The target is the regulatory protein ArsR from endosymbiont GvMRE of Glomus versiforme.

Target sequence: MRQFIFRYDPQESLEKLRKDVKHAIRTKEKQVEPRNLIVTNDIRVFYQVVNENRLELFACLKDKQPANLQKLSQLLHRDQKEVERDVQSLVDLGIVKLKKQGQEIKPIALYEKIVFDFGANKVKEQERLITSSLGA

Starting nanobody, numbered sequentially along the chain: DVQLQASGGGSVQAGGSLRLSCVASQNISDFFSLGWYRQVPGSQRERVALILNDIPLYAGSVEGRFTISRDNAKNSIYLQMNNLKPEDSAVYYCRAADFDSYWGQGTQVTVSS

Here is the predicted structure of the unmutated complex.
């Protein structure tokens, strides 16, 4: 099951202390940046980037699979320029792709789930790792 | 017709820092997506950092090391790159988008061991 992950990570000052752990996780991947993950230190991602209009649009793409942006706008009962901006935002995030079919452009949802990942307790985990390296 | 001019690349040893700049020919507030991408020869161009709806978003590999920012008064987008690693070596491109995408010419970043 394919999922797109928004990770909220407010503890950027701790990144230096835990880089070895992230490096080990990172190196499991074949040198290709995971396209299904995006990270931010701004909690507003969960309601300004992933907002009601974009979620309804995403659901419509999965349910109706419209042939082009005009049909999508009609299904949503929304202004076409507003829908186009929301689609492009989802494309930039990597959640939607645009497929050319002749002279038409079909928006396609790439995932079945959108996941909000608040992460593990990184402060406690980093404190535990620091304590382990000092104590041996 | 929007023109983007990227600069600030160069060579640096691992652990060093660089700051990339990208100057746009029109107000960057006109775009809902601003970002930096990078490409190694033979690979697809990959998303490094975006500003979308004023929210900075990062690839996992650069989290905590890179910071995207903008200065609307100077029509500029920046990428502050700290604690650089050899795997950060690439051509870096800035991008501005509404429905159409506009790309800068790229600036080379080379990080040696």
């Amino acid at each position: 099951m394919r999922q797109f992950i928004f990770r909220y990570d407010p503890q950027e000052s701790l990144e230096k202390l835990r880089k070895d752990v992230k490096h080990a996780i990172r190196t499991k991947e074949k040198q290709v940046e995971p396209r299904n993950l995006i990270v931010t230190n701004d909690i507003r991602v969960f309601y300004q980037v992933v907002n009601e209009n974009r979620l309804e649009l995403f659901a419509c793409l999965k349910d109706k699979q419209p042939a082009n942006l005009q049909k999508l706008s009609q299904l949503l009962h929304r202004d076409q320029k507003e829908v186009e901006r929301d689609v492009q935002s989802l494309v930039d995030l990597g959640i939607v792709k645009l497929k050319k079919q002749g002279q038409e452009i079909k928006p396609i949802a790439l995932y079945e789930k959108i996941v909000f990942d608040f992460g593990a307790n990184k402060v406690k985990e980093q404190e535990r790792l620091i304590t382990s390296s000092l104590g041996a | 017709d929007v023109q983007l001019q990227a600069s600030g690349g160069g060579s640096v040893q691992a652990g060093g820092s660089l700051r990339l700049s990208c100057v746009a020919s029109q107000n960057i507030s006109d775009f809902f997506s601003l970002g930096w991408y990078r490409q190694v020869p033979g690979s697809q161009r990959e998303r490094v950092a975006l500003i979308l709806n004023d929210i900075p978003l990062y690839a996992g590999s650069v989290e905590g090391r890179f910071t995207i920012s903008r200065d609307n008064a100077k029509n500029s987008i920046y990428l502050q790159m700290n604690n650089l690693k050899p795997e950060d070596s690439a051509v870096y491109y800035c991008r501005a988008a509404d429905f159409d995408s506009y790309w800068g010419q790229g600036t080379q970043v080379t990080v040696s061991s």

All structures and outcomes here are computed predictions, not measurements.

## Round 1: positions 52 and 99

Q: The binder's Leu52 packs against target Ser89 and Leu93, and its Phe99 against target Leu69 and Glu84. What happens on mutating leucine 52 to histidine and phenylalanine 99 to histidine?

A: The pair ranks far lower, and the starting design remains the reference. No reliable binding pose emerges. Both mutations put a polar ring beside a target leucine, probably weakening hydrophobic packing, but their effects cannot be separated.

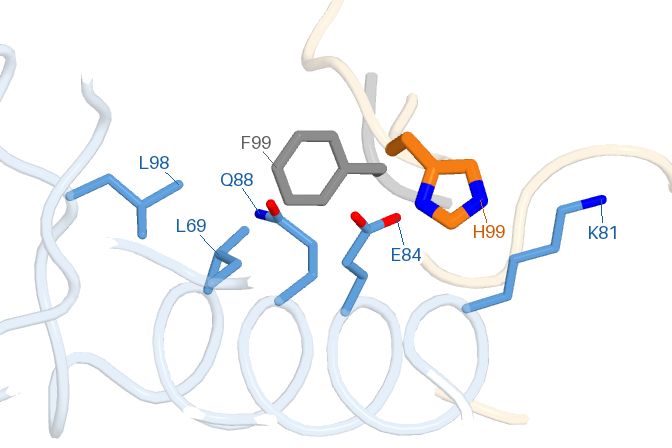
Phenylalanine 99 to histidine near target Leu69 and Glu84, with the old side chain gray, the new one orange and target residues blue. Only one of the repeated predictions is pictured each time, with dashes for its possible hydrogen bonds; the text follows the consensus of the predictions, so the two can differ.

## Round 2: positions 32 and 98

Q: In CDR1, Phe32 rests on target Arg85, Gln88 and Ser89, while Asp98 in CDR3 has no lasting contact. How do phenylalanine 32 to tyrosine and aspartate 98 to serine fare together?

A: They bring a large predicted loss and are dropped. The binder's placement becomes uncertain. The added hydroxyl may fit poorly, or the lost negative charge may matter near target Arg85.

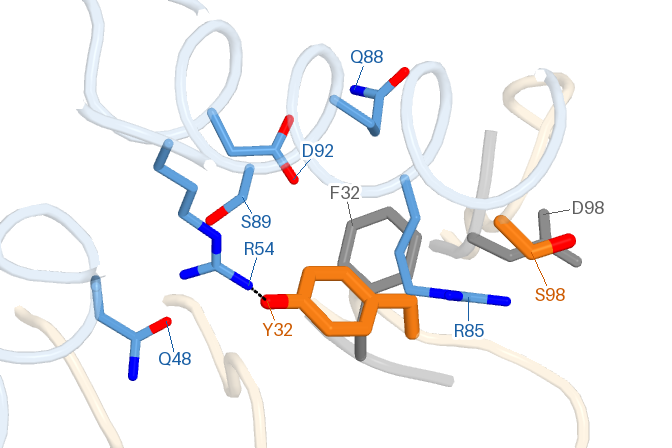
Phenylalanine 32 to tyrosine and aspartate 98 to serine, with target Arg85, Gln88 and Ser89.

## Round 3: position 57

Q: Leu57 in CDR2 lies against target Ile38, Thr40 and Val45. What does leucine 57 to valine do?

A: It is expected to reduce affinity sharply, so leucine stays. The complex can no longer be modelled with confidence. Valine is hydrophobic too, but one carbon shorter, and probably cannot fill this largely nonpolar patch.

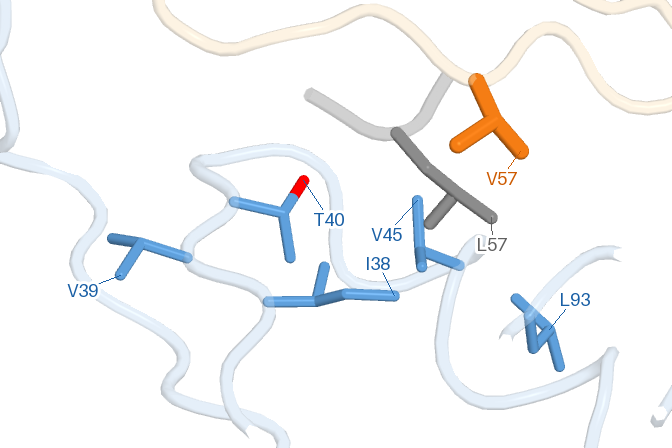
Leucine 57 to valine beside target Ile38, Thr40 and Val45.

## Round 4: position 53

Q: The binder's Asn53 hydrogen-bonds to target Arg54. What follows from asparagine 53 to phenylalanine?

A: A large predicted loss follows, leaving the reference unchanged. No dependable pose is found. Phenylalanine cannot replace the amide's hydrogen bond, and its bulk may also crowd the site.

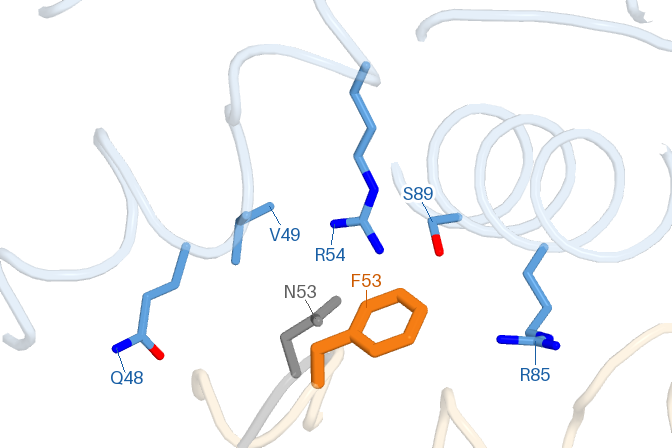
Asparagine 53 to phenylalanine, laid onto the reference pose near target Gln48 and Arg54.

## Round 5: positions 33 and 52

Q: The binder's Ser33 hydrogen-bonds to target Asp92, and its Leu52 touches target Ser89 and Leu93. What about serine 33 to aspartate with leucine 52 to valine?

A: This variant ranks far below the reference and is set aside. Its pose is unresolved. Aspartate would face another negative charge, and valine would shorten a packing side chain, so either could be responsible.

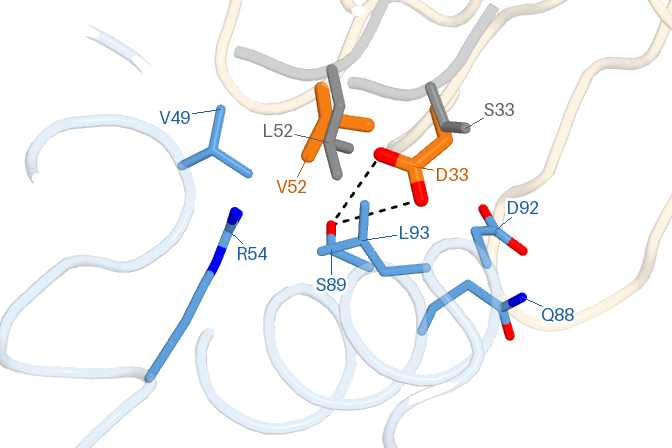
Serine 33 to aspartate and leucine 52 to valine, with target Ser89, Asp92 and Leu93.

## Round 6: position 98

Q: The binder's Asp98 makes no consistent contact with the target. How does aspartate 98 to glutamate compare?

A: It ranks higher and becomes the reference. Glu98 just grazes target Arg85 and Gln88. Elsewhere, binder Leu50 gains contact with target Leu93, and binder Glu63 no longer sits close to the like charge of target Glu15. The extra carbon plausibly brings the acid nearer Arg85, though so light a contact may not explain everything.

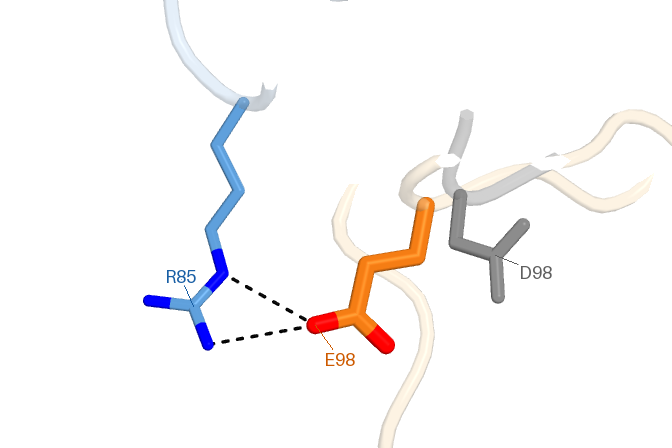
Aspartate 98 to glutamate near target Arg85.

## Round 7: position 52

Q: With Glu98 in place, the binder's Leu52 still meets target Ser89 and Leu93. What does leucine 52 to valine do by itself?

A: Predicted affinity falls steeply, and the mutation is discarded. No convincing pose remains, perhaps because valine is too short to pack here. It could therefore account for round 5 alone, leaving the effect of aspartate at binder position 33 unknown.

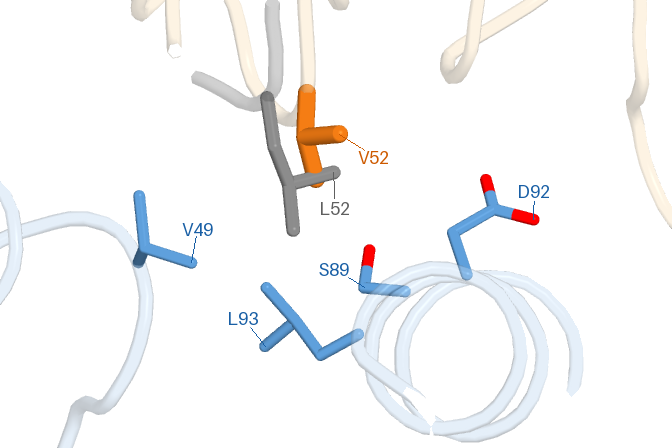
Leucine 52 to valine among target Val49, Ser89 and Leu93.

## Round 8: positions 52 and 95

Q: Binder Leu52 packs against target Ser89 and Leu93, while Arg95 in CDR3 forms a salt bridge with target Asp92. What comes of leucine 52 to glutamine plus arginine 95 to phenylalanine?

A: The combination ranks much lower and is not kept. The binder has no well-defined position. One mutation makes a hydrophobic contact polar and the other removes a charge pair, and both may contribute.

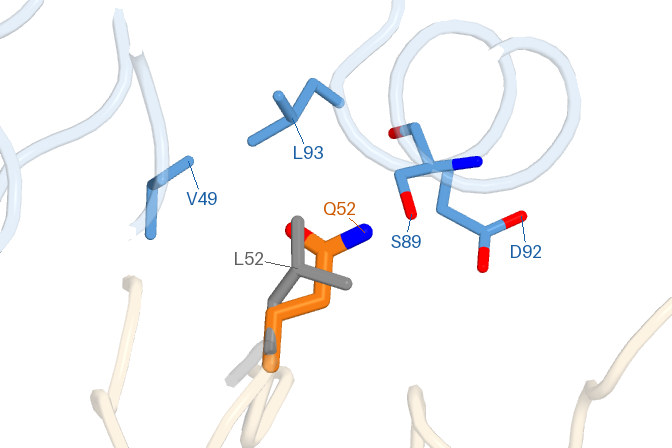
Leucine 52 to glutamine, laid onto the reference pose near target Ser89 and Leu93.

## Round 9: position 55

Q: Ile55 in CDR2 nestles against target Asp42, Arg44, Val45 and Val49. What is the effect of isoleucine 55 to tyrosine?

A: The result is a large predicted loss, and the reference stands. No pose can be trusted. A rigid ring with a polar tip is probably a poor fit against the two target valines.

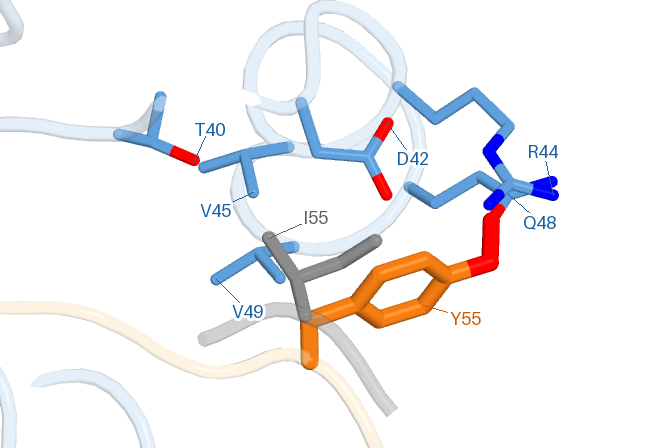
Isoleucine 55 to tyrosine beside target Asp42, Arg44, Val45 and Val49.

## Round 10: position 50

Q: The binder's Leu50 contacts target Asp92 and Leu93. How does leucine 50 to glutamate fare?

A: It is expected to reduce affinity greatly, so Leu50 is retained. The binding geometry becomes doubtful. Glutamate would likely repel Asp92 while giving up hydrophobic contact with Leu93.

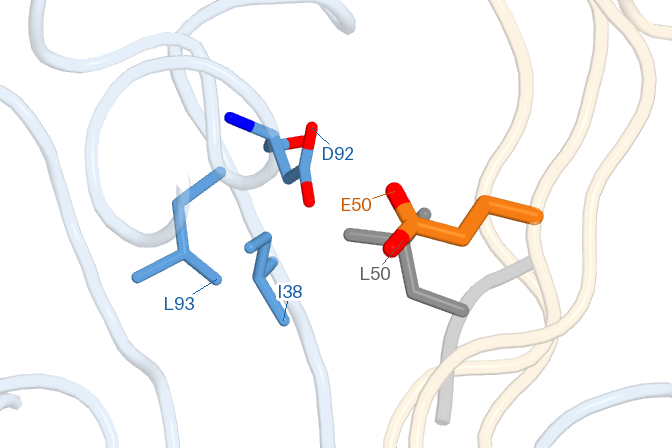
Leucine 50 to glutamate next to target Asp92 and Leu93.

## Round 11: position 95

Q: The binder's Arg95 pairs with the negative charge of target Asp92. What happens with arginine 95 to histidine?

A: The design ranks far lower, and arginine stays. No clear pose is predicted. Histidine is shorter and mostly uncharged at neutral pH, so it probably cannot sustain the salt bridge.

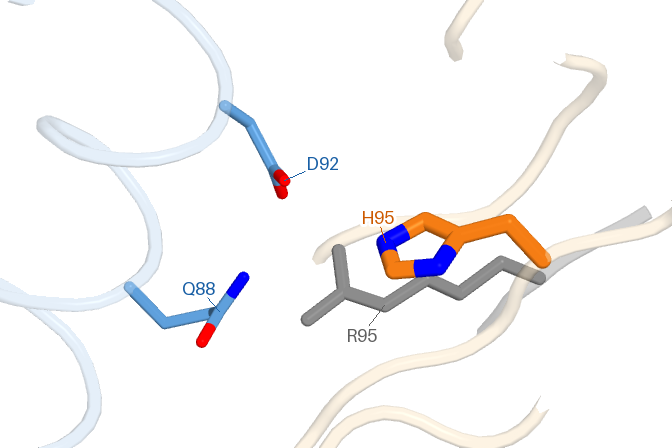
Arginine 95 to histidine near target Gln88 and Asp92.

## Round 12: position 54

Q: Asp54 in CDR2 only brushes target Arg44. What does aspartate 54 to valine change?

A: It gives a large predicted loss and is left behind. The binder no longer docks reliably, which such a faint contact hardly explains. Aspartate may attract Arg44 from a distance or support the shape of the CDR2 turn.

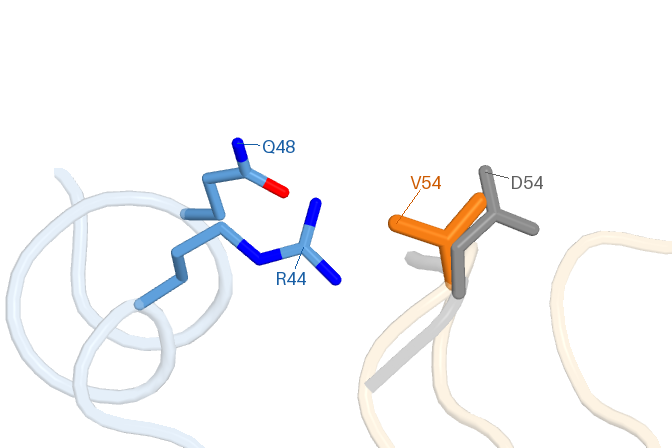
Aspartate 54 to valine, laid onto the reference pose near target Arg44 and Gln48.

## Round 13: position 95

Q: Binder Arg95 still makes its salt bridge to target Asp92. How does arginine 95 to methionine compare?

A: Methionine ranks far below arginine, so the reference holds. The pose is again uncertain. A long, flexible side chain is apparently not enough: methionine, histidine and the phenylalanine of round 8 all lack a dependable positive charge.

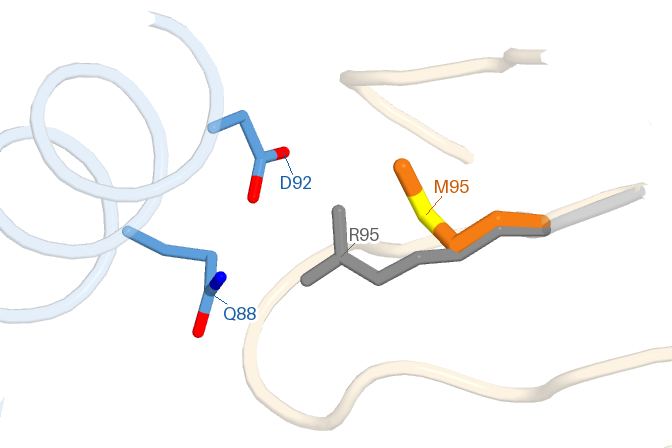
Arginine 95 to methionine near target Gln88 and Asp92.

## Round 14: positions 52 and 55

Q: Binder Leu52 touches target Ser89 and Leu93, and binder Ile55 touches target Asp42, Arg44, Val45 and Val49. What results from leucine 52 to isoleucine with isoleucine 55 to leucine?

A: The pair is expected to enhance affinity and becomes the reference. Ile52 keeps target Leu93 and trades Ser89 for Val49, while Leu55 trades target Asp42 for Gln48. Binder Leu57 gains target Phe6 and Leu93 but loses Thr40, and binder Leu50 loses target Asp92.

Both mutations preserve size and hydrophobicity while shifting a branch, which may let CDR2 fit the nonpolar surface more closely. Neither can be credited alone.

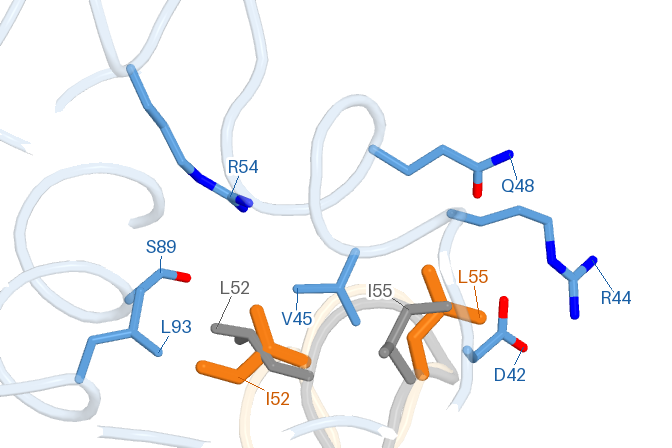
Leucine 52 to isoleucine and isoleucine 55 to leucine, with target Arg44, Val45, Gln48 and Leu93.

## Round 15: position 29

Q: Ser29 in CDR1 has no stable contact with the target. What does serine 29 to proline do?

A: It brings a predicted gain and is carried forward. Pro29 makes no lasting contact either, but binder Phe31 now packs against target Arg85, and binder Leu50 and Ile52 pick up target Asp92 and Ser89, respectively. Binder Arg47 loses a hydrogen bond to the backbone of target Arg35. Proline restricts the backbone, so it may help indirectly by steadying CDR1.

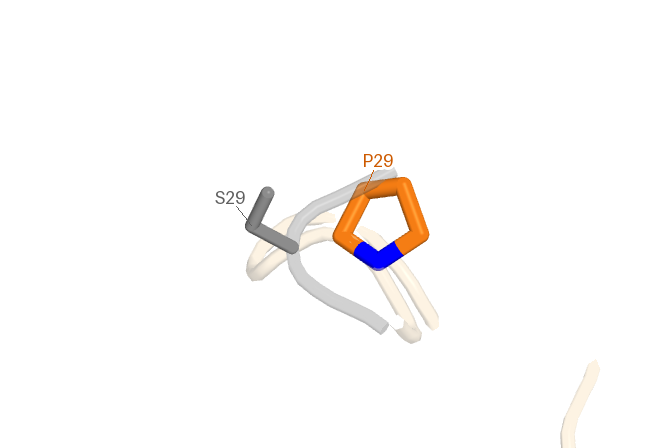
Serine 29 to proline, with no target residue near enough to draw.

## The resulting design

The best design carries Pro29, Ile52, Leu55 and Glu98. It ranks far higher than the start, and its interface is predicted with confidence.

Final sequence: DVQLQASGGGSVQAGGSLRLSCVASQNIPDFFSLGWYRQVPGSQRERVALIINDLPLYAGSVEGRFTISRDNAKNSIYLQMNNLKPEDSAVYYCRAAEFDSYWGQGTQVTVSS

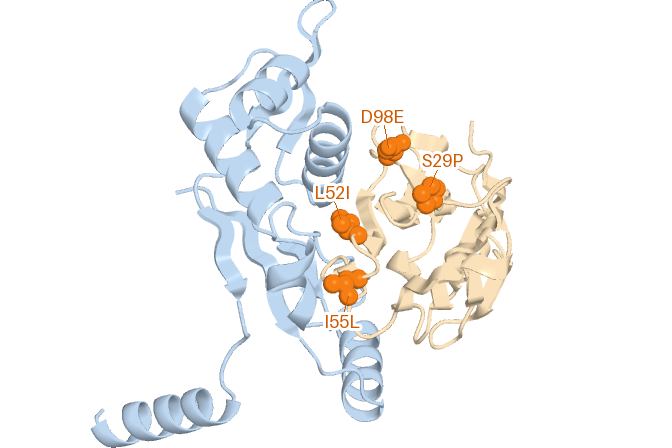
The whole final complex, with the target pale blue, the binder pale orange and the side chains that differ from the start as orange spheres.

## What the predictions favor

The predictions favor a hydrophobic CDR2 center, with binder Leu50, Ile52, Leu55 and Leu57 covering target Phe6, Ile38, Val45, Val49 and Leu93. Side chains of leucine or isoleucine size suit it best. Avoid valine at 52 or 57, tyrosine at 55 and glutamate at 50. Polar residues at 52 also fare badly, though they are tested only in pairs.

Around this center, they favor complementary polar groups: binder Arg95 and Ser33 for target Asp92, Asn53 for target Arg54, and Glu98, which ends in a salt bridge with target Arg85. Keep the positive charge at 95, and avoid the hydrophobic replacements tried for Asn53 and Asp54. Binder Phe31 and Phe99 add packing on target Arg85 and Leu69, respectively, and proline is favored at 29.

The model also relies on contacts left untested. The backbones of binder Pro56 and Tyr58 hydrogen-bond to target Thr40 and Val39, binder Arg47 bonds to the backbone of target Leu37 and Leu93, and binder Ser61 and Glu63 pair with target Glu33 and Lys16. Overall, the predictions favor preserving size and charge at the interface while making small adjustments to reach, branching and loop stiffness.